Side-chain swaps in an antibody Fv against a bacterial nucleotidyltransferase

The target was a bacterial nucleotidyltransferase: MNLNEIKRVLREHKSRLERKYHVGTLGIFGSYVRDEQVEDSDLDILVDFTAPIGLFEFIDLEEELSGLLCTRVDLVSRSALKPYIGKRILSEVQLV

The starting Fv, numbered sequentially along each chain, was: VH: QVQLVQSGGGVVQPGRSLKLSCLASGYTFTDEYMNWVKQRPGRGLEWIGRIRMATGYIHYNQDFKDRFTISRDKSKNTLYLQMNSLRPEDTAVYYCARLTDESLGDWGQGTLVTVSS VL: DIQMTQSPSTLSASVGDRVTITCKASENLEFPPSWYQQKPGKAPKLLIYGASNLHTGVPSRFSGSGSGTDFTLTISSLQPDDFATYYCGQVGHRPMTFGQGTKVEVK

The two are predicted to dock like this:
Amino acid sequence: MNLNEIKRVLREHKSRLERKYHVGTLGIFGSYVRDEQVEDSDLDILVDFTAPIGLFEFIDLEEELSGLLCTRVDLVSRSALKPYIGKRILSEVQLV
Amino acid sequence: QVQLVQSGGGVVQPGRSLKLSCLASGYTFTDEYMNWVKQRPGRGLEWIGRIRMATGYIHYNQDFKDRFTISRDKSKNTLYLQMNSLRPEDTAVYYCARLTDESLGDWGQGTLVTVSS
Amino acid sequence: DIQMTQSPSTLSASVGDRVTITCKASENLEFPPSWYQQKPGKAPKLLIYGASNLHTGVPSRFSGSGSGTDFTLTISSLQPDDFATYYCGQVGHRPMTFGQGTKVEVK
Repeated sequence: MNLNEIKRVLREHKSRLERKYHVGTLGIFGSYVRDEQVEDSDLDILVDFTAPIGLFEFIDLEEELSGLLCTRVDLVSRSALKPYIGKRILSEVQLV
Repeated sequence: QVQLVQSGGGVVQPGRSLKLSCLASGYTFTDEYMNWVKQRPGRGLEWIGRIRMATGYIHYNQDFKDRFTISRDKSKNTLYLQMNSLRPEDTAVYYCARLTDESLGDWGQGTLVTVSS
Repeated sequence: DIQMTQSPSTLSASVGDRVTITCKASENLEFPPSWYQQKPGKAPKLLIYGASNLHTGVPSRFSGSGSGTDFTLTISSLQPDDFATYYCGQVGHRPMTFGQGTKVEVK
């Protein structure tokens, strides 16, 4: 699945994810955005939440995204980013 | 009282297989993750993977995915670790642990696996 | 992967001492870490979860603090039962990762 197909699938499901998991924003970053992905590459997804969620809900969201996109998803919360490293991720992220 | 009772270890030759078991009791909640953790002699803790007991969904540490398989028997409340193509570096104590309250709150007693020619 | 780095690796202390162990995560943790105690031949035992919450049955001399990337386990007055190895661990990011451990031994 290429980057454009991934964005399309995420857009199709975004409203449901917002309701179920309090998702605010979703973005793709890392090797898939830089076109450096290999067969075993994880798909890096940046997420922001409109309300707090628990650990099991976070894991459920990651599981669901992996299923929707047919690949391993590495879900990263925006609140977990370090200030300087986070600026680099935010500069390359492609929002959906 | 939550109890995790482990079995299935032993001494095996390189290239062989073992299946470890972890029997859980003392609680009624079934929507949880059970984990396997490896500890080599004199070394720290290394996460192998976890399984959601209600659904069977599994997450692996990629370092173990090729040779190790996690499964469960929901009716027996039992967690399994199938270890294939064993190598000397797999010599370790293997723990099962229950993920609750954002922590590994309940641990089995550990099972020693020794891989030696 | 999130690297958890503990300091010190080994600590010599006497009964009654205040002991402090630090744990540094390579990235901010959305779900704060836990602290575990392990004695030789035994499984790890949960002490602190969510960085600062005392697990049921754990003596009040144990406490945890910290946020973001920097976390601390404190034993306010070391007892003979507290000589052990301590690990911090995080469960929110895959793979789950642990610090390398801190051995607290008799001075």

All structures and binding outcomes here were computed, and none was checked by experiment.

The first variant combined VH p.Tyr33Leu in CDR-H1 with VH p.Arg52Gly in CDR-H2. Tyr33 had rested on target Phe56 and Ile59 and hydrogen-bonded to Glu63, while Arg52 had formed salt bridges with target Asp60 and Glu63. The pair was predicted to weaken binding greatly, and the starting design remained the running best. No reliable pose emerged. Losing the positive charge beside an acidic patch was a plausible cause, but the swaps were not separated.

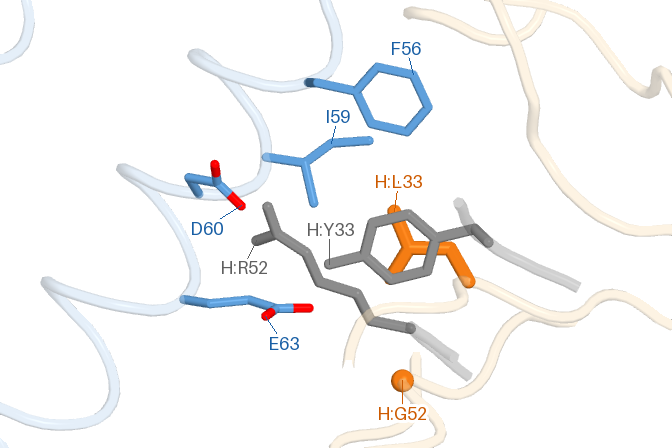
VH p.Tyr33Leu and p.Arg52Gly near target Phe56, Ile59, Asp60 and Glu63, with old side chains in gray, new ones in orange and target residues in blue. Only one of the repeated predictions is pictured each time, with dashes for its possible hydrogen bonds; only those that persist from model to model count as bonds in the text.

VL p.His93Thr replaced a CDR-L3 histidine that only grazed target Ala80. Predicted affinity was essentially unchanged, and the swap was not kept. Threonine made no lasting contact, suggesting that the histidine's touch had mattered little.

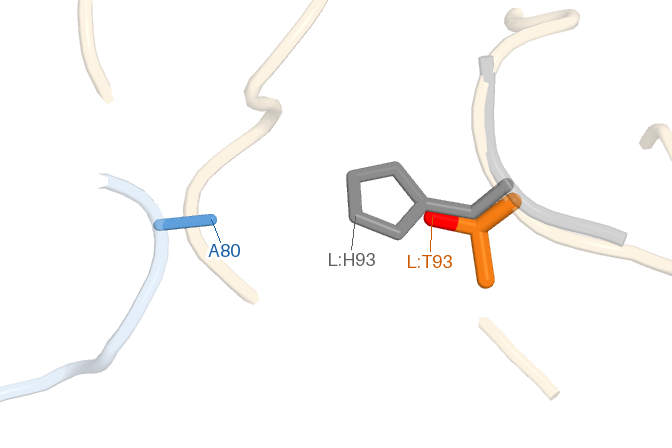
VL p.His93Thr near target Ala80.

VH p.Tyr57Val removed a CDR-H2 ring that lay against target Glu63. The predicted effect was neutral, so the starting design stayed. Valine still leaned on Glu63, and VH His59 gained a hydrogen bond to it. A smaller side chain apparently sufficed.

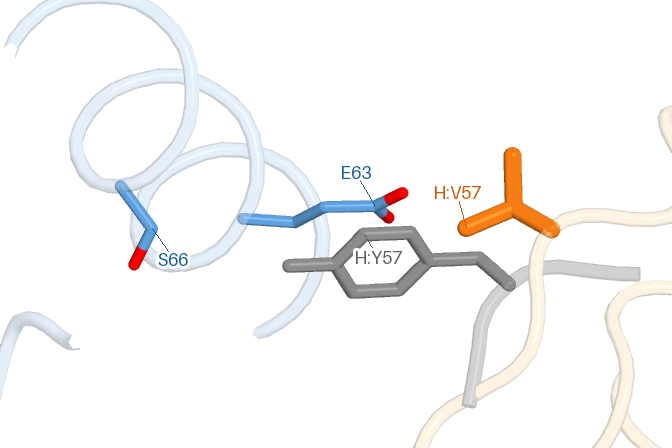
VH p.Tyr57Val with target Glu63 and Ser66.

VH p.Leu99Asp changed a CDR-H3 leucine nestled against Leu55 and Phe56 on a target helix. It was expected to reduce affinity sharply and was discarded. The Fv could not be placed with confidence. A carboxylate is costly to strip of water, and these hydrophobic neighbors probably offered nothing in return.

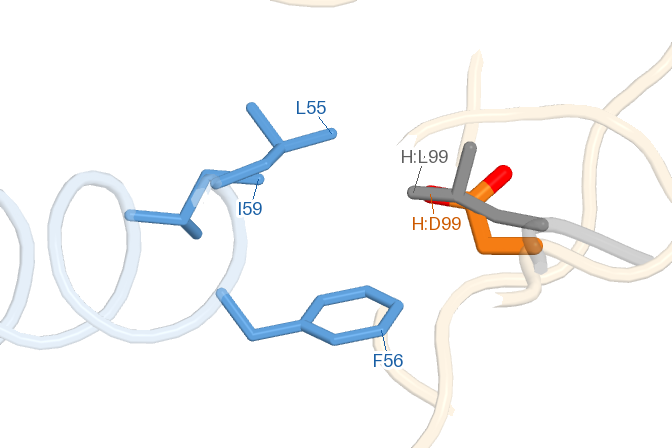
VH p.Leu99Asp with target Leu55, Phe56 and Ile59.

VH p.Leu99Phe came together with VL p.Phe31Gly and VL p.Arg94Lys. Leu99 had touched target Leu55 and Phe56, and Phe31 in CDR-L1 had covered target Gly54, Leu55 and Phe58. Arg94 in CDR-L3 had paired with target Glu62 and hydrogen-bonded to the Val73 backbone. The modelled interface deteriorated severely, and the set was dropped. With no dependable pose, crowding by phenylalanine, a gap left by glycine and the shorter reach of lysine all remained possible explanations.

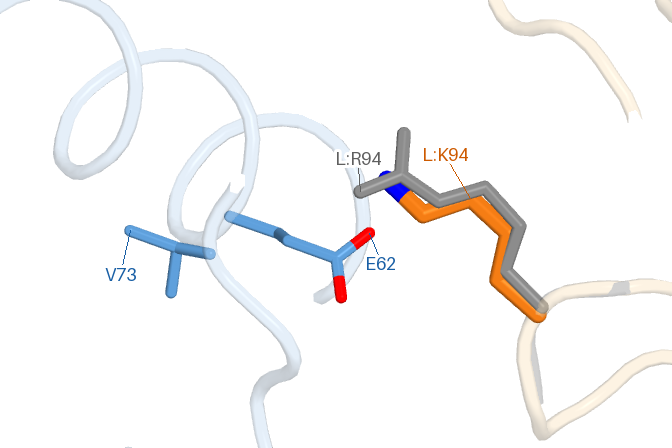
VL p.Arg94Lys, laid onto the earlier design's pose, with target Glu62 and Val73.

VH p.Tyr33Ile returned to the tyrosine that contacted target Phe56, Ile59 and Glu63. This swap was predicted to strengthen binding greatly and became the running best. Isoleucine held Phe56 and Ile59 without the hydrogen bond to Glu63, and VH Arg50 gained a salt bridge with target Glu62. A compact hydrophobic group may have let the surfaces settle together better. The dispensable hydrogen bond also cast suspicion on Gly52 in the first variant, although leucine need not fit as isoleucine does.

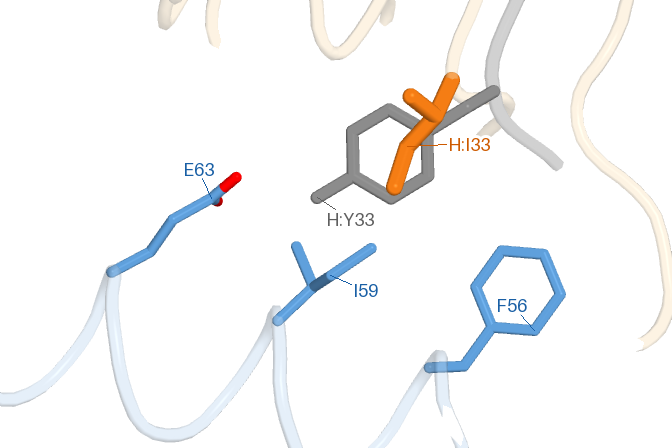
VH p.Tyr33Ile with target Phe56, Ile59 and Glu63.

On that background, VH p.Thr100Ile in CDR-H3 was paired with VL p.His93Asn. The old residues had merely brushed target Phe56 and Ala80, respectively. The combination was computed to be highly unfavorable and was set aside. It yielded no trustworthy pose, which such faint contacts did not explain.

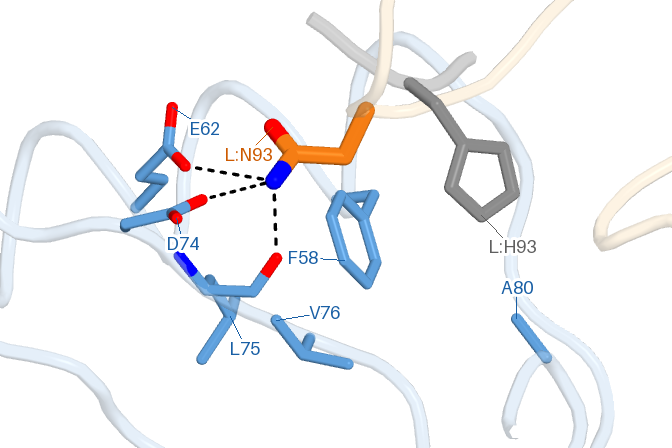
VL p.His93Asn with target Phe58, Glu62, Asp74, Leu75, Val76 and Ala80.

Another variant carried VH p.Arg52Met, VH p.Asp101Tyr and VL p.Val91Pro. Arg52 had bridged target Asp60 and Glu63, Asp101 in CDR-H3 had skimmed target Phe56, and Val91 in CDR-L3 had sat against target Leu55. The predicted effect was strongly negative, and none was retained. Met52 touched Glu63 but could form no salt bridges, Tyr101 found no stable partner, and Pro91 stayed on Leu55. A new hydrogen bond from VH Thr55 to Glu63 did not make up the loss. The missing charge was again a suspect, though proline could also have distorted its loop.

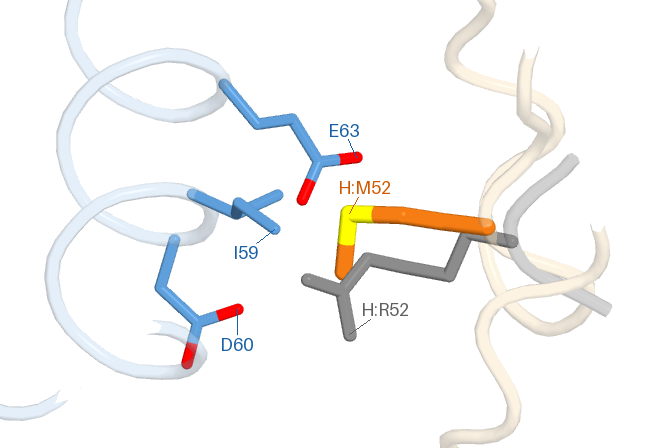
VH p.Arg52Met with target Ile59, Asp60 and Glu63.

VH p.Thr100Glu altered the threonine at the fringe of target Phe56. It was expected to reduce affinity and was not adopted. Glutamate touched Phe56 just as lightly, so the contacts gave no clear reason.

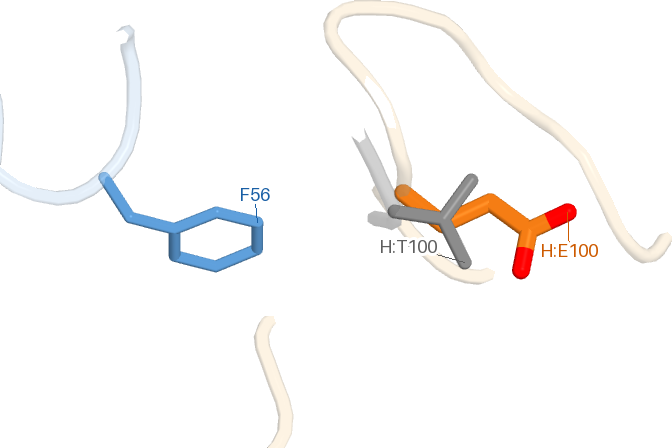
VH p.Thr100Glu beside target Phe56.

VL p.Glu30Met in CDR-L1 was tried with VL p.His93Thr. Glu30 had hydrogen-bonded to target Ser77 and Ser79, and His93 had made its faint contact with target Ala80. The modelled interface improved, making this the running best. Met30 lay against target Phe49, Phe58 and Ser77, while Thr93 again had no persistent contact. Since Thr93 alone had been neutral in the starting design, methionine was the likelier contributor, its flexible nonpolar chain reaching aromatic rings that suited a carboxylate poorly.

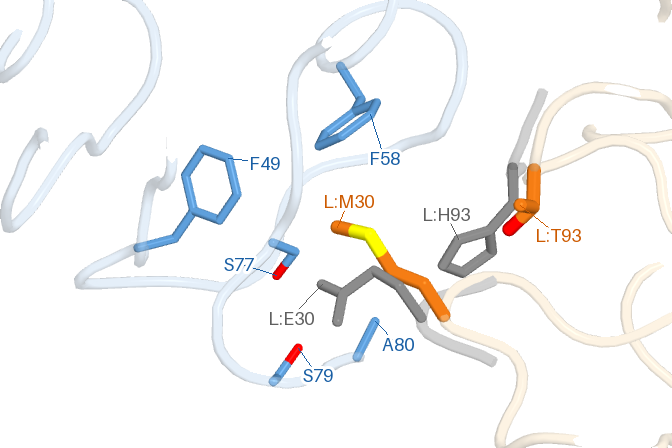
VL p.Glu30Met and p.His93Thr with target Phe49, Phe58, Ser77, Ser79 and Ala80.

VH p.Thr100Ile was then made alone, at the threonine bordering target Phe56. It was predicted to weaken binding, so threonine stayed. Isoleucine formed no steady contact. Because charged and hydrophobic replacements had both fared worse, Thr100 may have helped shape CDR-H3.

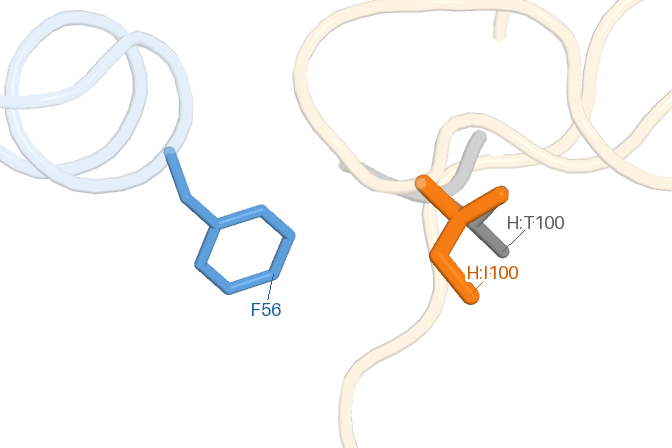
VH p.Thr100Ile beside target Phe56.

VH p.Ile58Leu in CDR-H2 accompanied VL p.Glu27Trp in CDR-L1. The Ile58 backbone had hydrogen-bonded to target Arg72, and Glu27 had formed a salt bridge with target Lys82. Computed affinity hardly moved, and neither swap was carried forward. Leu58 preserved the backbone bond, and VH His59 also bonded to Arg72. Trp27 lay along Lys82 and hydrogen-bonded to the target Ala80 backbone, perhaps offsetting the lost salt bridge.

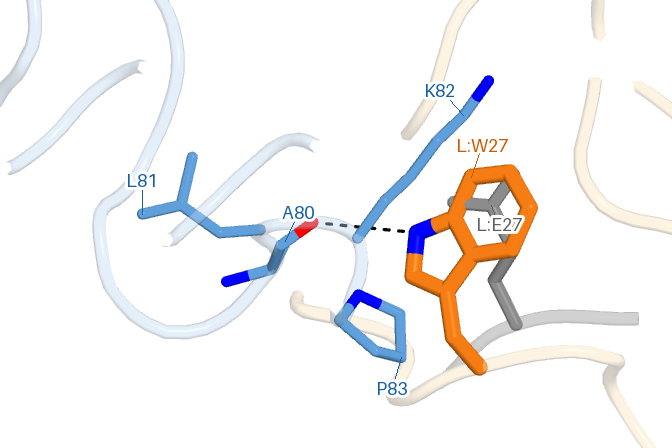
VL p.Glu27Trp with target Ala80, Leu81, Lys82 and Pro83.

VH p.Arg50Val, p.Arg52Tyr and p.His59Ala changed CDR-H2 together. Arg50 had leaned on target Ile59, Arg52 had paired with target Asp60 and Glu63, and His59 had lightly met target Glu62, Glu63 and Arg72. The predicted effect was heavily negative, leaving the running best in place. No credible pose was found. Removing both arginines probably left the acidic helix face without partners, though no swap could be blamed individually.

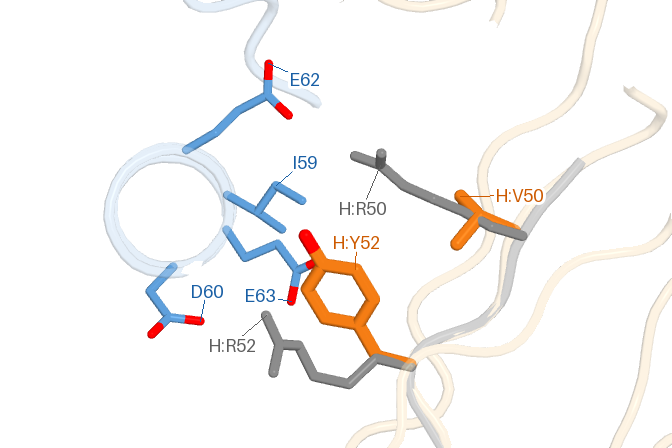
VH p.Arg52Tyr and p.Arg50Val, laid onto the earlier design's pose, with target Ile59, Asp60, Glu62 and Glu63.

VH p.Ile58His and p.Leu99Met replaced residues that had engaged target Arg72 through the backbone and target Leu55 and Phe56 through the side chain, respectively. The modelled interface was about as good as before, and the pair was not kept. His58 maintained the backbone bond, which needs no particular side chain. Met99 retained Phe56 but not Leu55, and was presumably tolerated because, unlike aspartate, it was hydrophobic.

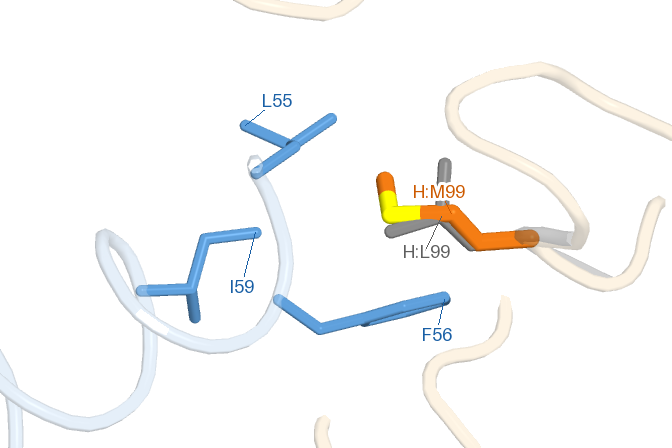
VH p.Leu99Met with target Leu55, Phe56 and Ile59.

VH p.Arg52Lys, VH p.Asp101His and VL p.Glu27Trp were introduced together. Arg52 had bridged target Asp60 and Glu63, Asp101 had grazed target Phe56, and Glu27 had paired with target Lys82. The set was expected to enhance affinity and became the running best. Lys52 kept the salt bridges, His101 had no steady contact, and Trp27 bonded to the target Ala80 backbone while covering Lys82 and Pro83. VH Thr55 gained a hydrogen bond to Glu63. VH Tyr57 picked up target Ile59 but lost Ser66 and Arg72, and VL Met30 lost target Phe49. Preserving the charge likely helped, but the gain could not be assigned to one swap.

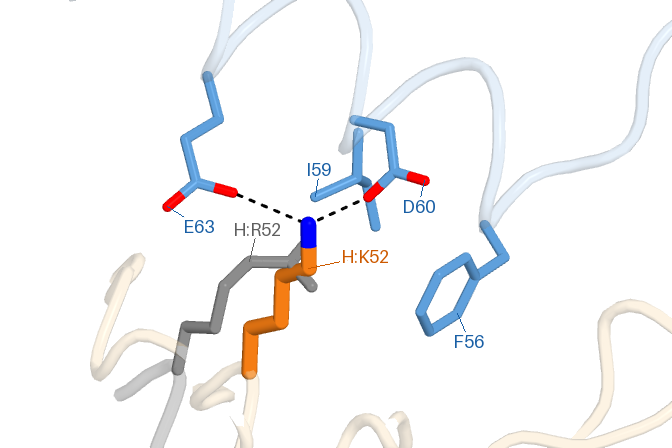
VH p.Arg52Lys with target Phe56, Ile59, Asp60 and Glu63.

VL p.Val91Lys replaced the valine against target Leu55. It was computed to be unfavorable and was not taken up. Lysine still touched Leu55, but VL Trp27 lost its bond to Ala80. VH Glu102 gained contacts with target Gly54 and Phe56 while approaching the like-charged Glu57. A long, charged side chain on this hydrophobic spot probably disturbed the surrounding fit.

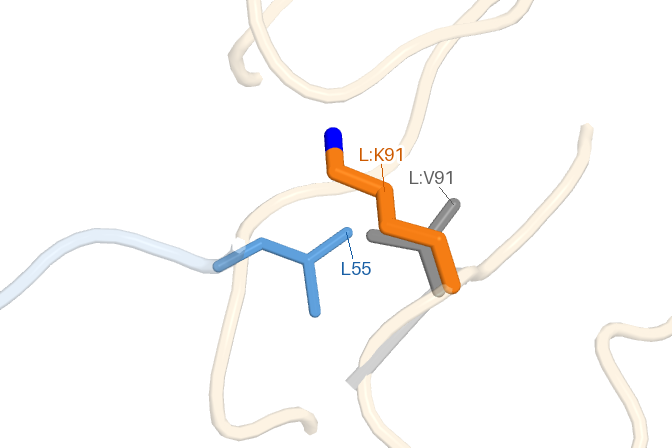
VL p.Val91Lys beside target Leu55.

The best design overall carried VH p.Tyr33Ile, p.Arg52Lys and p.Asp101His with VL p.Glu27Trp, p.Glu30Met and p.His93Thr. Its interface was confidently modelled, and its predicted binding far exceeded that of the start.

Its sequence was: VH: QVQLVQSGGGVVQPGRSLKLSCLASGYTFTDEIMNWVKQRPGRGLEWIGRIKMATGYIHYNQDFKDRFTISRDKSKNTLYLQMNSLRPEDTAVYYCARLTHESLGDWGQGTLVTVSS VL: DIQMTQSPSTLSASVGDRVTITCKASWNLMFPPSWYQQKPGKAPKLLIYGASNLHTGVPSRFSGSGSGTDFTLTISSLQPDDFATYYCGQVGTRPMTFGQGTKVEVK

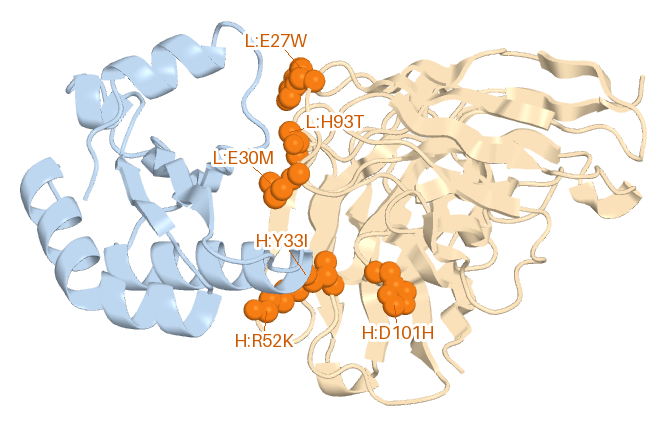
The whole final complex, with the target in pale blue, the binder in pale orange and side chains that differ from the start as orange spheres.

The predictions favored nonpolar cover for target Leu55, Phe56, Phe58 and Ile59: compact isoleucine at VH 33, leucine or methionine at VH 99, methionine at VL 30, and the retained VL Phe31 and Val91. For the acidic residues alongside, they favored lysine or arginine at VH 52, facing target Asp60 and Glu63. The best design also kept VH Arg50 on target Ile59 and VL Arg94 paired with target Glu62 and Asp74, though neither was tested alone. At the rim, VH 57, VH 58 and VL 27 appeared more tolerant. The changes to avoid, by these predictions, were charges against the hydrophobic patch, replacement of VH Thr100 by glutamate or isoleucine, and loss of the positive charge at VH 52, a loss seen only alongside other swaps but always with a large predicted drop in affinity.